Scientist: The target is an aphid MADF domain-containing protein: MANRWSEETTLKFVQLYREHENLWNMFIPEYRNRDARSSSMEAIASELNITIKEVPKKIKALRSTYYLELAKIEKSKASGSGTNLVYKPLLPWFDDMNHIMKTATVKEKQTYSNFVSKIIIY

The starting design is a 63-residue minibinder: NDDDEEDAFEEFISIFSSLSYEQLRRLPPAFIETLAEYIEDFGPDSPTGKKAAALLNKLLRAA

How does it sit?

Colleague: Binder helices 1 and 3 lie against the target helix running from Lys60 to Ala78, with binder Phe12 and Phe31 near target Tyr67. Helices 3 and 4 also reach the target's far end, around Tyr112 and Val116. Every structure and binding effect here comes from computation, with nothing measured.

Scientist: True or false: A30I/T34G would cost the binder some binding.

Colleague: False; predicted binding rises greatly. Ala30 only grazes the target, whereas Ile30 nestles against target Leu70 and Thr105, plausibly filling a hydrophobic gap. Gly34 gives up most of threonine's contact with target Tyr67. The binder also shifts position, so neither substitution earns sole credit. This mutant becomes the parent sequence.

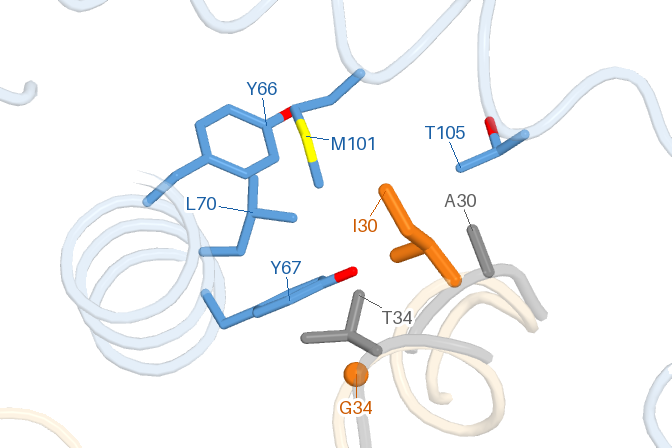
A30I/T34G near target Tyr67, Leu70 and Thr105, with old side chains gray, new ones orange and target residues blue. In every panel, a dashed line is a polar contact in that particular model; a bond that most other predictions lack is treated as absent in the text.

Scientist: If we make L19M/I32M/E33Q, do we lose affinity?

Colleague: No, we are predicted to gain it. Met19 adds target Glu74 to leucine's Lys75 contact. Met32 reaches target Lys109 and Tyr112, where Ile32 now has no stable partner, and Gln33 adds a hydrogen bond to the target's Val106 backbone. Any of these could help, and all carry forward.

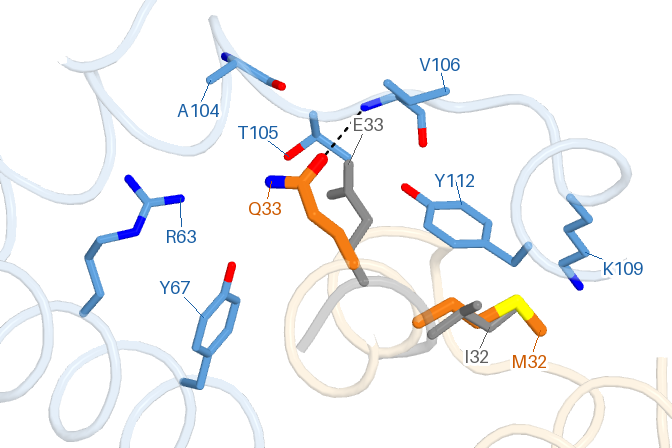
E33Q and I32M near target Val106, Lys109 and Tyr112.

Scientist: After I30V/E40I, how well does it bind?

Colleague: Probably about as well as before, by prediction. Val30 keeps target Leu70 and Thr105, and Ile40 meets target Phe115 as glutamate does. A smaller branched hydrophobe seems adequate at 30. The parent sequence stays.

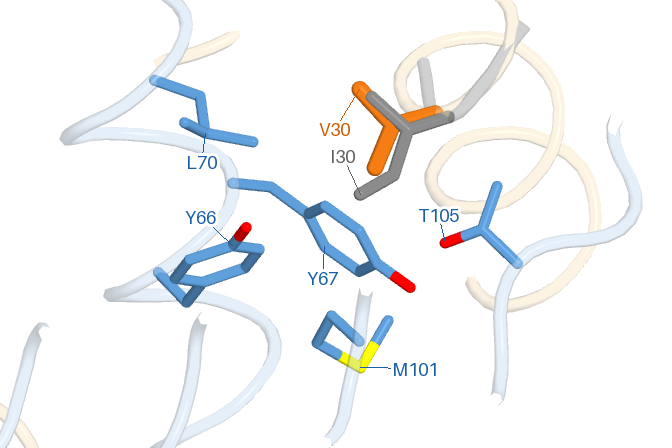
I30V near target Leu70 and Thr105.

Scientist: True or false: P28V/Q33F would weaken binding.

Colleague: True, the predicted loss is large. No reliable placement emerges, so contacts cannot explain it. Pro28, beside target Glu74, may brace the turn into helix 3, and Phe33 lacks glutamine's hydrogen-bonding amide.

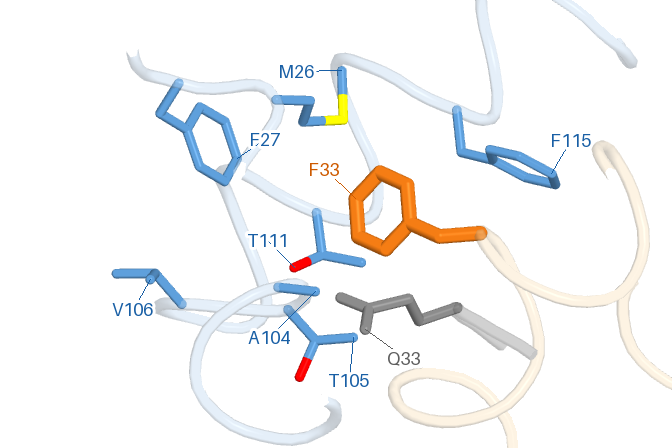
Q33F near target Thr105, Val106 and Phe115.

Scientist: Does D4E/Q23L cost affinity?

Colleague: No, predicted affinity holds. The longer Glu4 forms a salt bridge with target Lys58, and Leu23 replaces glutamine against target Ala78. These peripheral changes bring no clear benefit and are dropped.

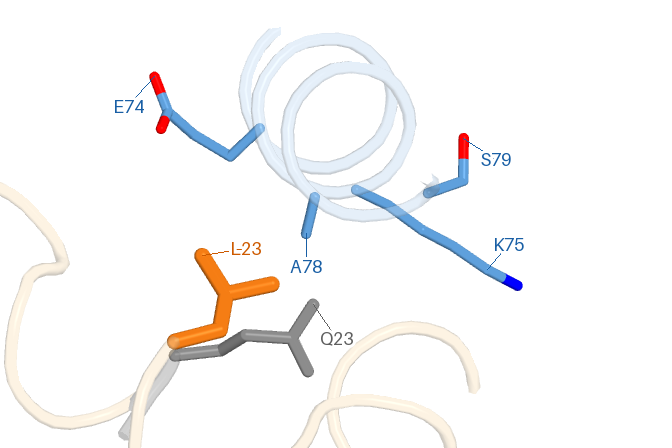
Q23L near target Ala78.

Scientist: How does A8L/F31L bind?

Colleague: Much like the parent sequence, in the model. Leu8 still touches target Ser64, and Leu31 covers target Leu70, Ala71 and Glu74 as phenylalanine does, so a ring seems dispensable there. Neither is kept.

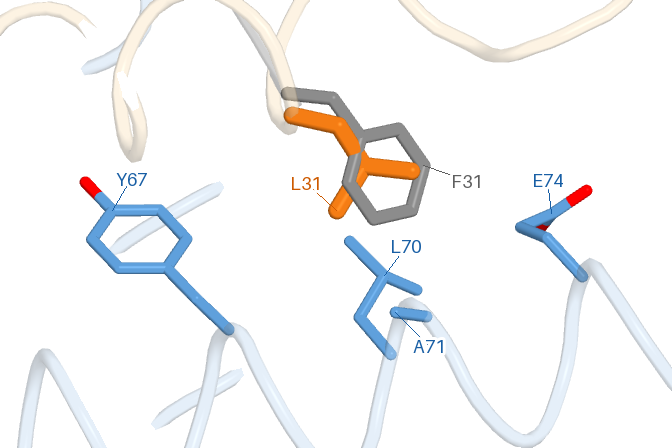
F31L near target Leu70, Ala71 and Glu74.

Scientist: True or false: F31L/Y38S/I39M would cost binding.

Colleague: True, predicted binding falls. Leu31 again keeps its neighbors, but Ser38 loses tyrosine's hydrogen bond and packing with target Ser64. Residue 39 moves from target Phe115 to Tyr122 as the binder shifts. With F31L tolerated earlier, the other substitutions are likelier causes.

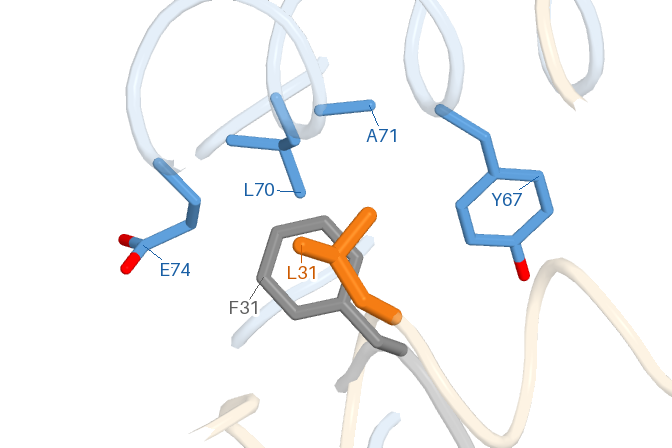
F31L near target Tyr67, Leu70 and Ala71.

Scientist: If we make E11F/Q23A, do we lose affinity?

Colleague: Yes, predicted affinity falls sharply. Phe11 touches target Leu68 as glutamate does, while Ala23 nearly lets go of target Ala78. The salt bridge from binder Asp41 to target Lys60 also disappears. A bulky ring at 11 may unsettle the fit.

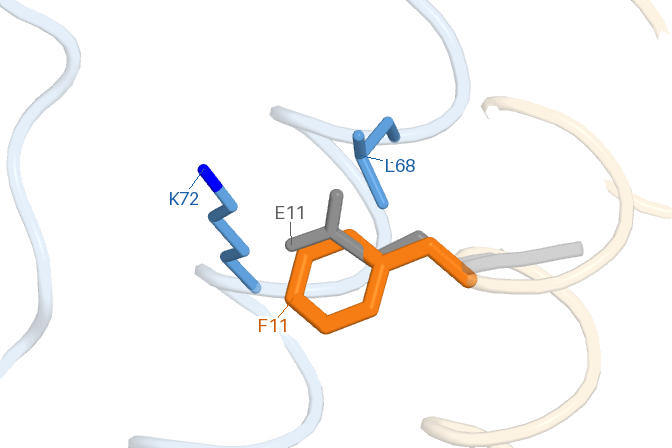
E11F near target Leu68 and Lys72.

Scientist: And after I15L/G34Q?

Colleague: It is expected to bind far less well. Leu15 keeps isoleucine's partners, target Ala71, Lys72 and Lys75, and Gln34 presses against target Tyr67, which glycine only brushes. That added contact may really be crowding.

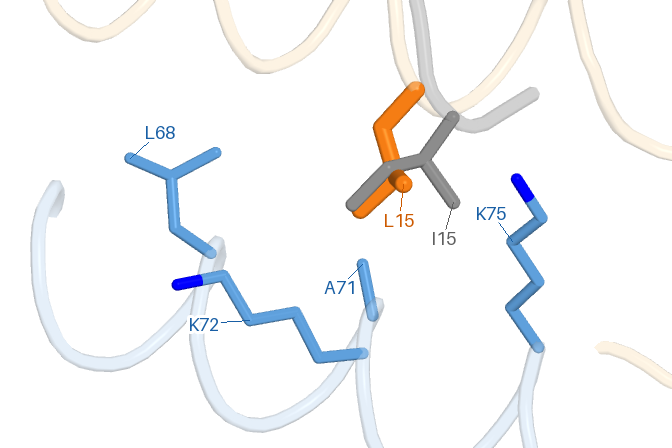
I15L near target Ala71, Lys72 and Lys75.

Scientist: True or false: A8N/F31Y would weaken binding.

Colleague: False; modelled binding improves. Where alanine simply touches target Ser64, Asn8 hydrogen-bonds to it and Thr65. Tyr31 retains phenylalanine's packing and adds hydrogen bonds to target Glu74 and the Leu70 backbone. Both apparently satisfy polar groups without sacrificing fit, and this becomes the parent sequence.

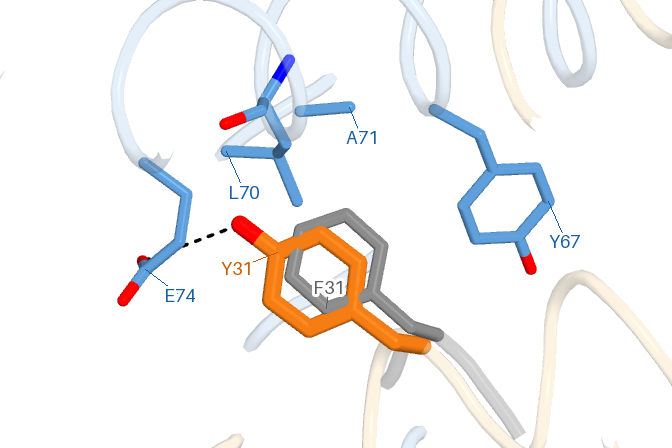
F31Y near target Leu70, Ala71 and Glu74.

Scientist: Do we lose affinity with F12M/R25Y?

Colleague: Yes, the prediction is weaker. Phe12 spans target Tyr67, Leu68 and Ala71, but Met12 holds only Tyr67. Residue 25 hardly reaches target Lys109 either way, so losing the broad ring at 12 is the likelier explanation.

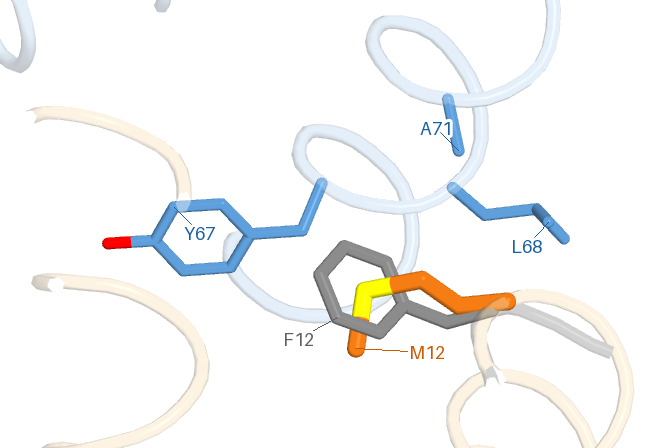
F12M near target Tyr67, Leu68 and Ala71.

Scientist: After P44Y/N57F, how well does it bind?

Colleague: About equally well, by prediction. Tyr44 takes proline's place against target Ile119, and Phe57 adds target Ile120 to asparagine's Val116 contact. The extra hydrophobic surface brings no net gain, so the parent sequence stands.

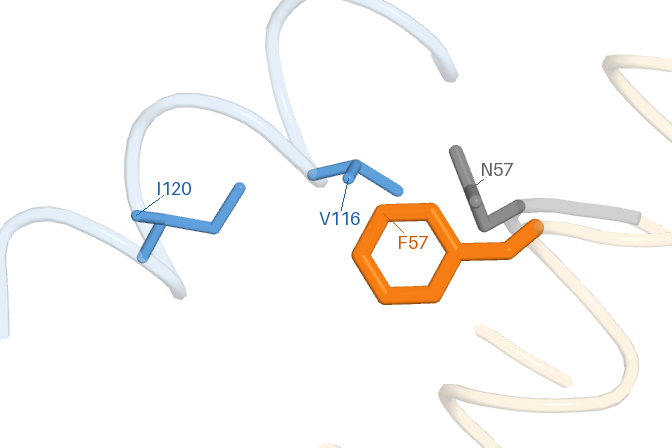
N57F near target Val116 and Ile120.

Scientist: True or false: Q33T/A36S/G49E would cost binding.

Colleague: True, and heavily in the model. Thr33 hydrogen-bonds to target Tyr112 but loses glutamine's links to Tyr67 and Thr105. Ser36 puts a hydroxyl beside target Phe115, and Glu49 brings charge against target Ile119, where glycine has no lasting contact. Polar groups may suit these hydrophobic surfaces poorly.

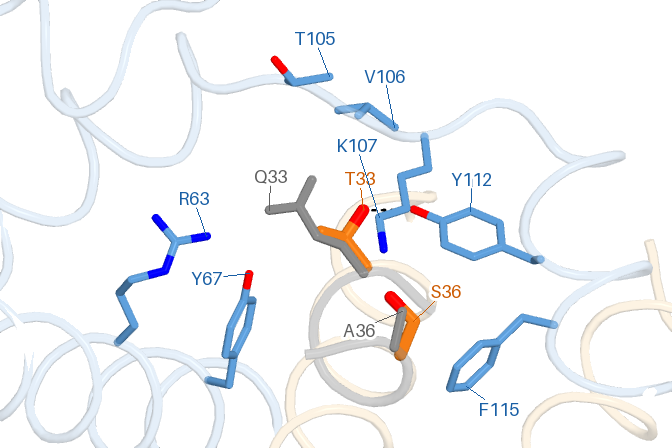
Q33T and A36S near target Tyr67, Tyr112 and Phe115.

Scientist: If we make E11D/I15L, does affinity drop?

Colleague: Yes, predicted affinity falls. Both residues keep their target neighbors, yet binder Tyr31 loses its hydrogen bond to target Glu74. I15L now features in two weakened mutants, suggesting isoleucine's shape matters, though it never changes alone.

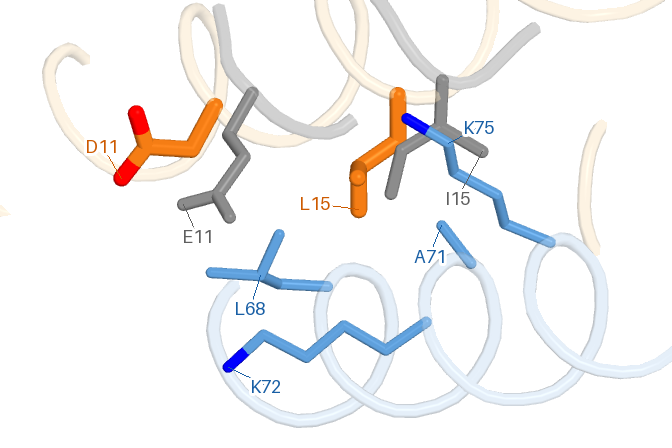
I15L and E11D near target Leu68, Ala71 and Lys75.

Scientist: How does L27Y/I30R/A63L fare?

Colleague: Far worse, by prediction. Tyr27 stays against target Glu74 but loses the backbone hydrogen bond to target Lys109, which Leu63 now contacts more fully than alanine. Arg30 loses target Tyr67 and places charge beside Leu70, probably a poor match.

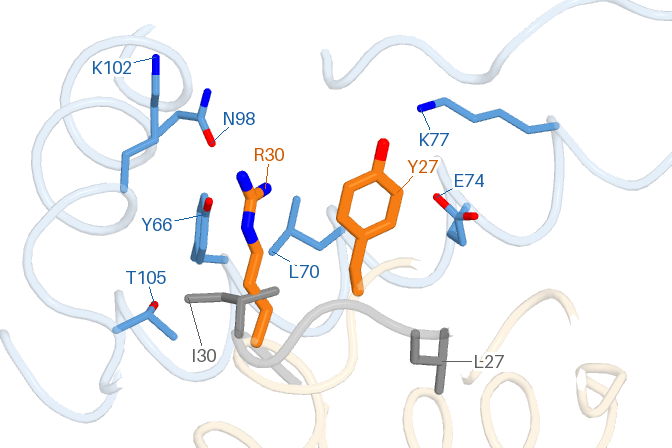
I30R and L27Y near target Leu70, Glu74 and Thr105.

Scientist: True or false: I30T/A36Q would weaken binding.

Colleague: True, the computed loss is large. Thr30 loses target Thr105, while Gln36 adds target Tyr112 to alanine's Phe115 contact. Threonine is shaped like the tolerated valine, so its polarity is suspect, although glutamine's bulk could also hurt.

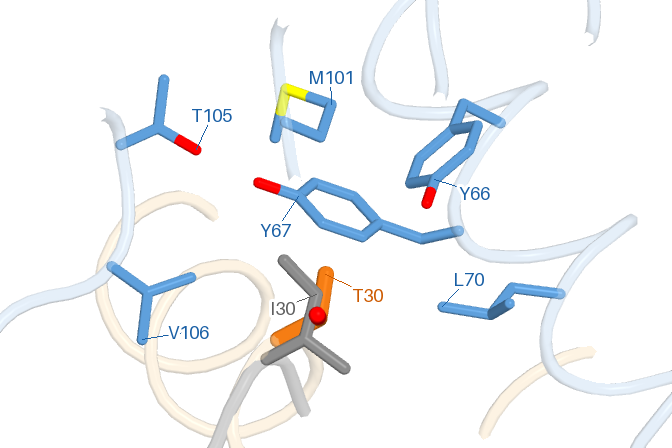
I30T near target Tyr67, Leu70 and Thr105.

Scientist: Does E11Q/N57R lose affinity?

Colleague: No, predicted affinity is kept. Gln11 still meets target Leu68, suggesting glutamate's charge is unnecessary. Arg57 retains target Val116 and adds Ile121 without clear benefit. The parent sequence remains.

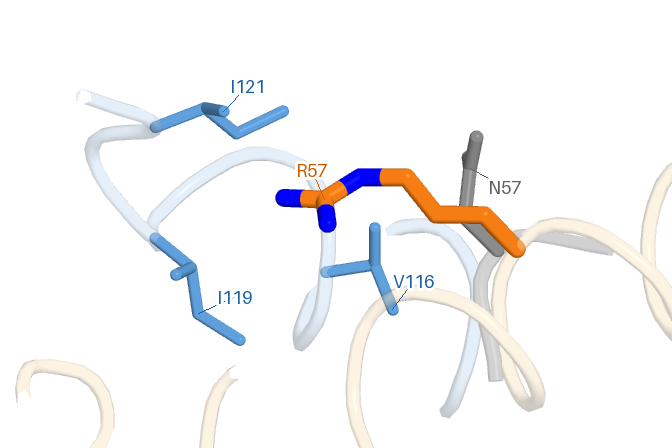
N57R near target Val116 and Ile121.

Scientist: After E11Y/I30N, how well does it bind?

Colleague: Much less well, the model suggests. It finds no dependable binding position, leaving no contacts to compare. A ring beside target Leu68 and a polar group beside Leu70 both echo earlier losses, but their effects cannot be separated.

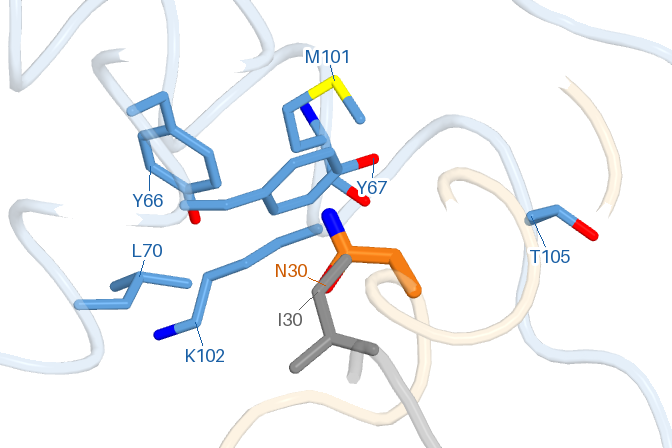
I30N near target Tyr67, Leu70 and Thr105.

Scientist: Which design is best overall?

Colleague: The one carrying A8N/L19M/A30I/F31Y/I32M/E33Q/T34G, with a confidently modelled interface and far better predicted binding than the start: NDDDEEDNFEEFISIFSSMSYEQLRRLPPIYMQGLAEYIEDFGPDSPTGKKAAALLNKLLRAA

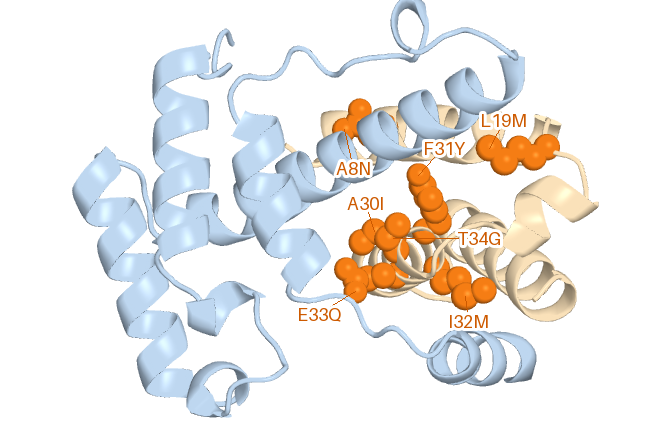
The final complex, target pale blue and binder pale orange, with side chains that differ from the start as orange spheres.

Scientist: So what does this target want from a binder?

Colleague: The predictions favor hydrophobic cover over target Tyr67, Leu68, Leu70 and Ala71, supplied by binder Phe12, Ile15 and isoleucine or valine at 30. Around that, they favor hydrogen bonds from binder Asn8, Tyr31 and Gln33, with Met32 against target Tyr112 and Tyr38 against target Ser64. Binder Glu37 and Asp41 pair with target Arg63 and Lys60 throughout the final model's polar edge. Binder positions 34 and 36 seem best kept small, while 4, 44 and 57 look tolerant.

They disfavor polar or charged residues at binder position 30, rings at 11, leucine at 15, and replacing Pro28 or Gln33 as tried here. Because substitutions always come in groups, each preference is an inference.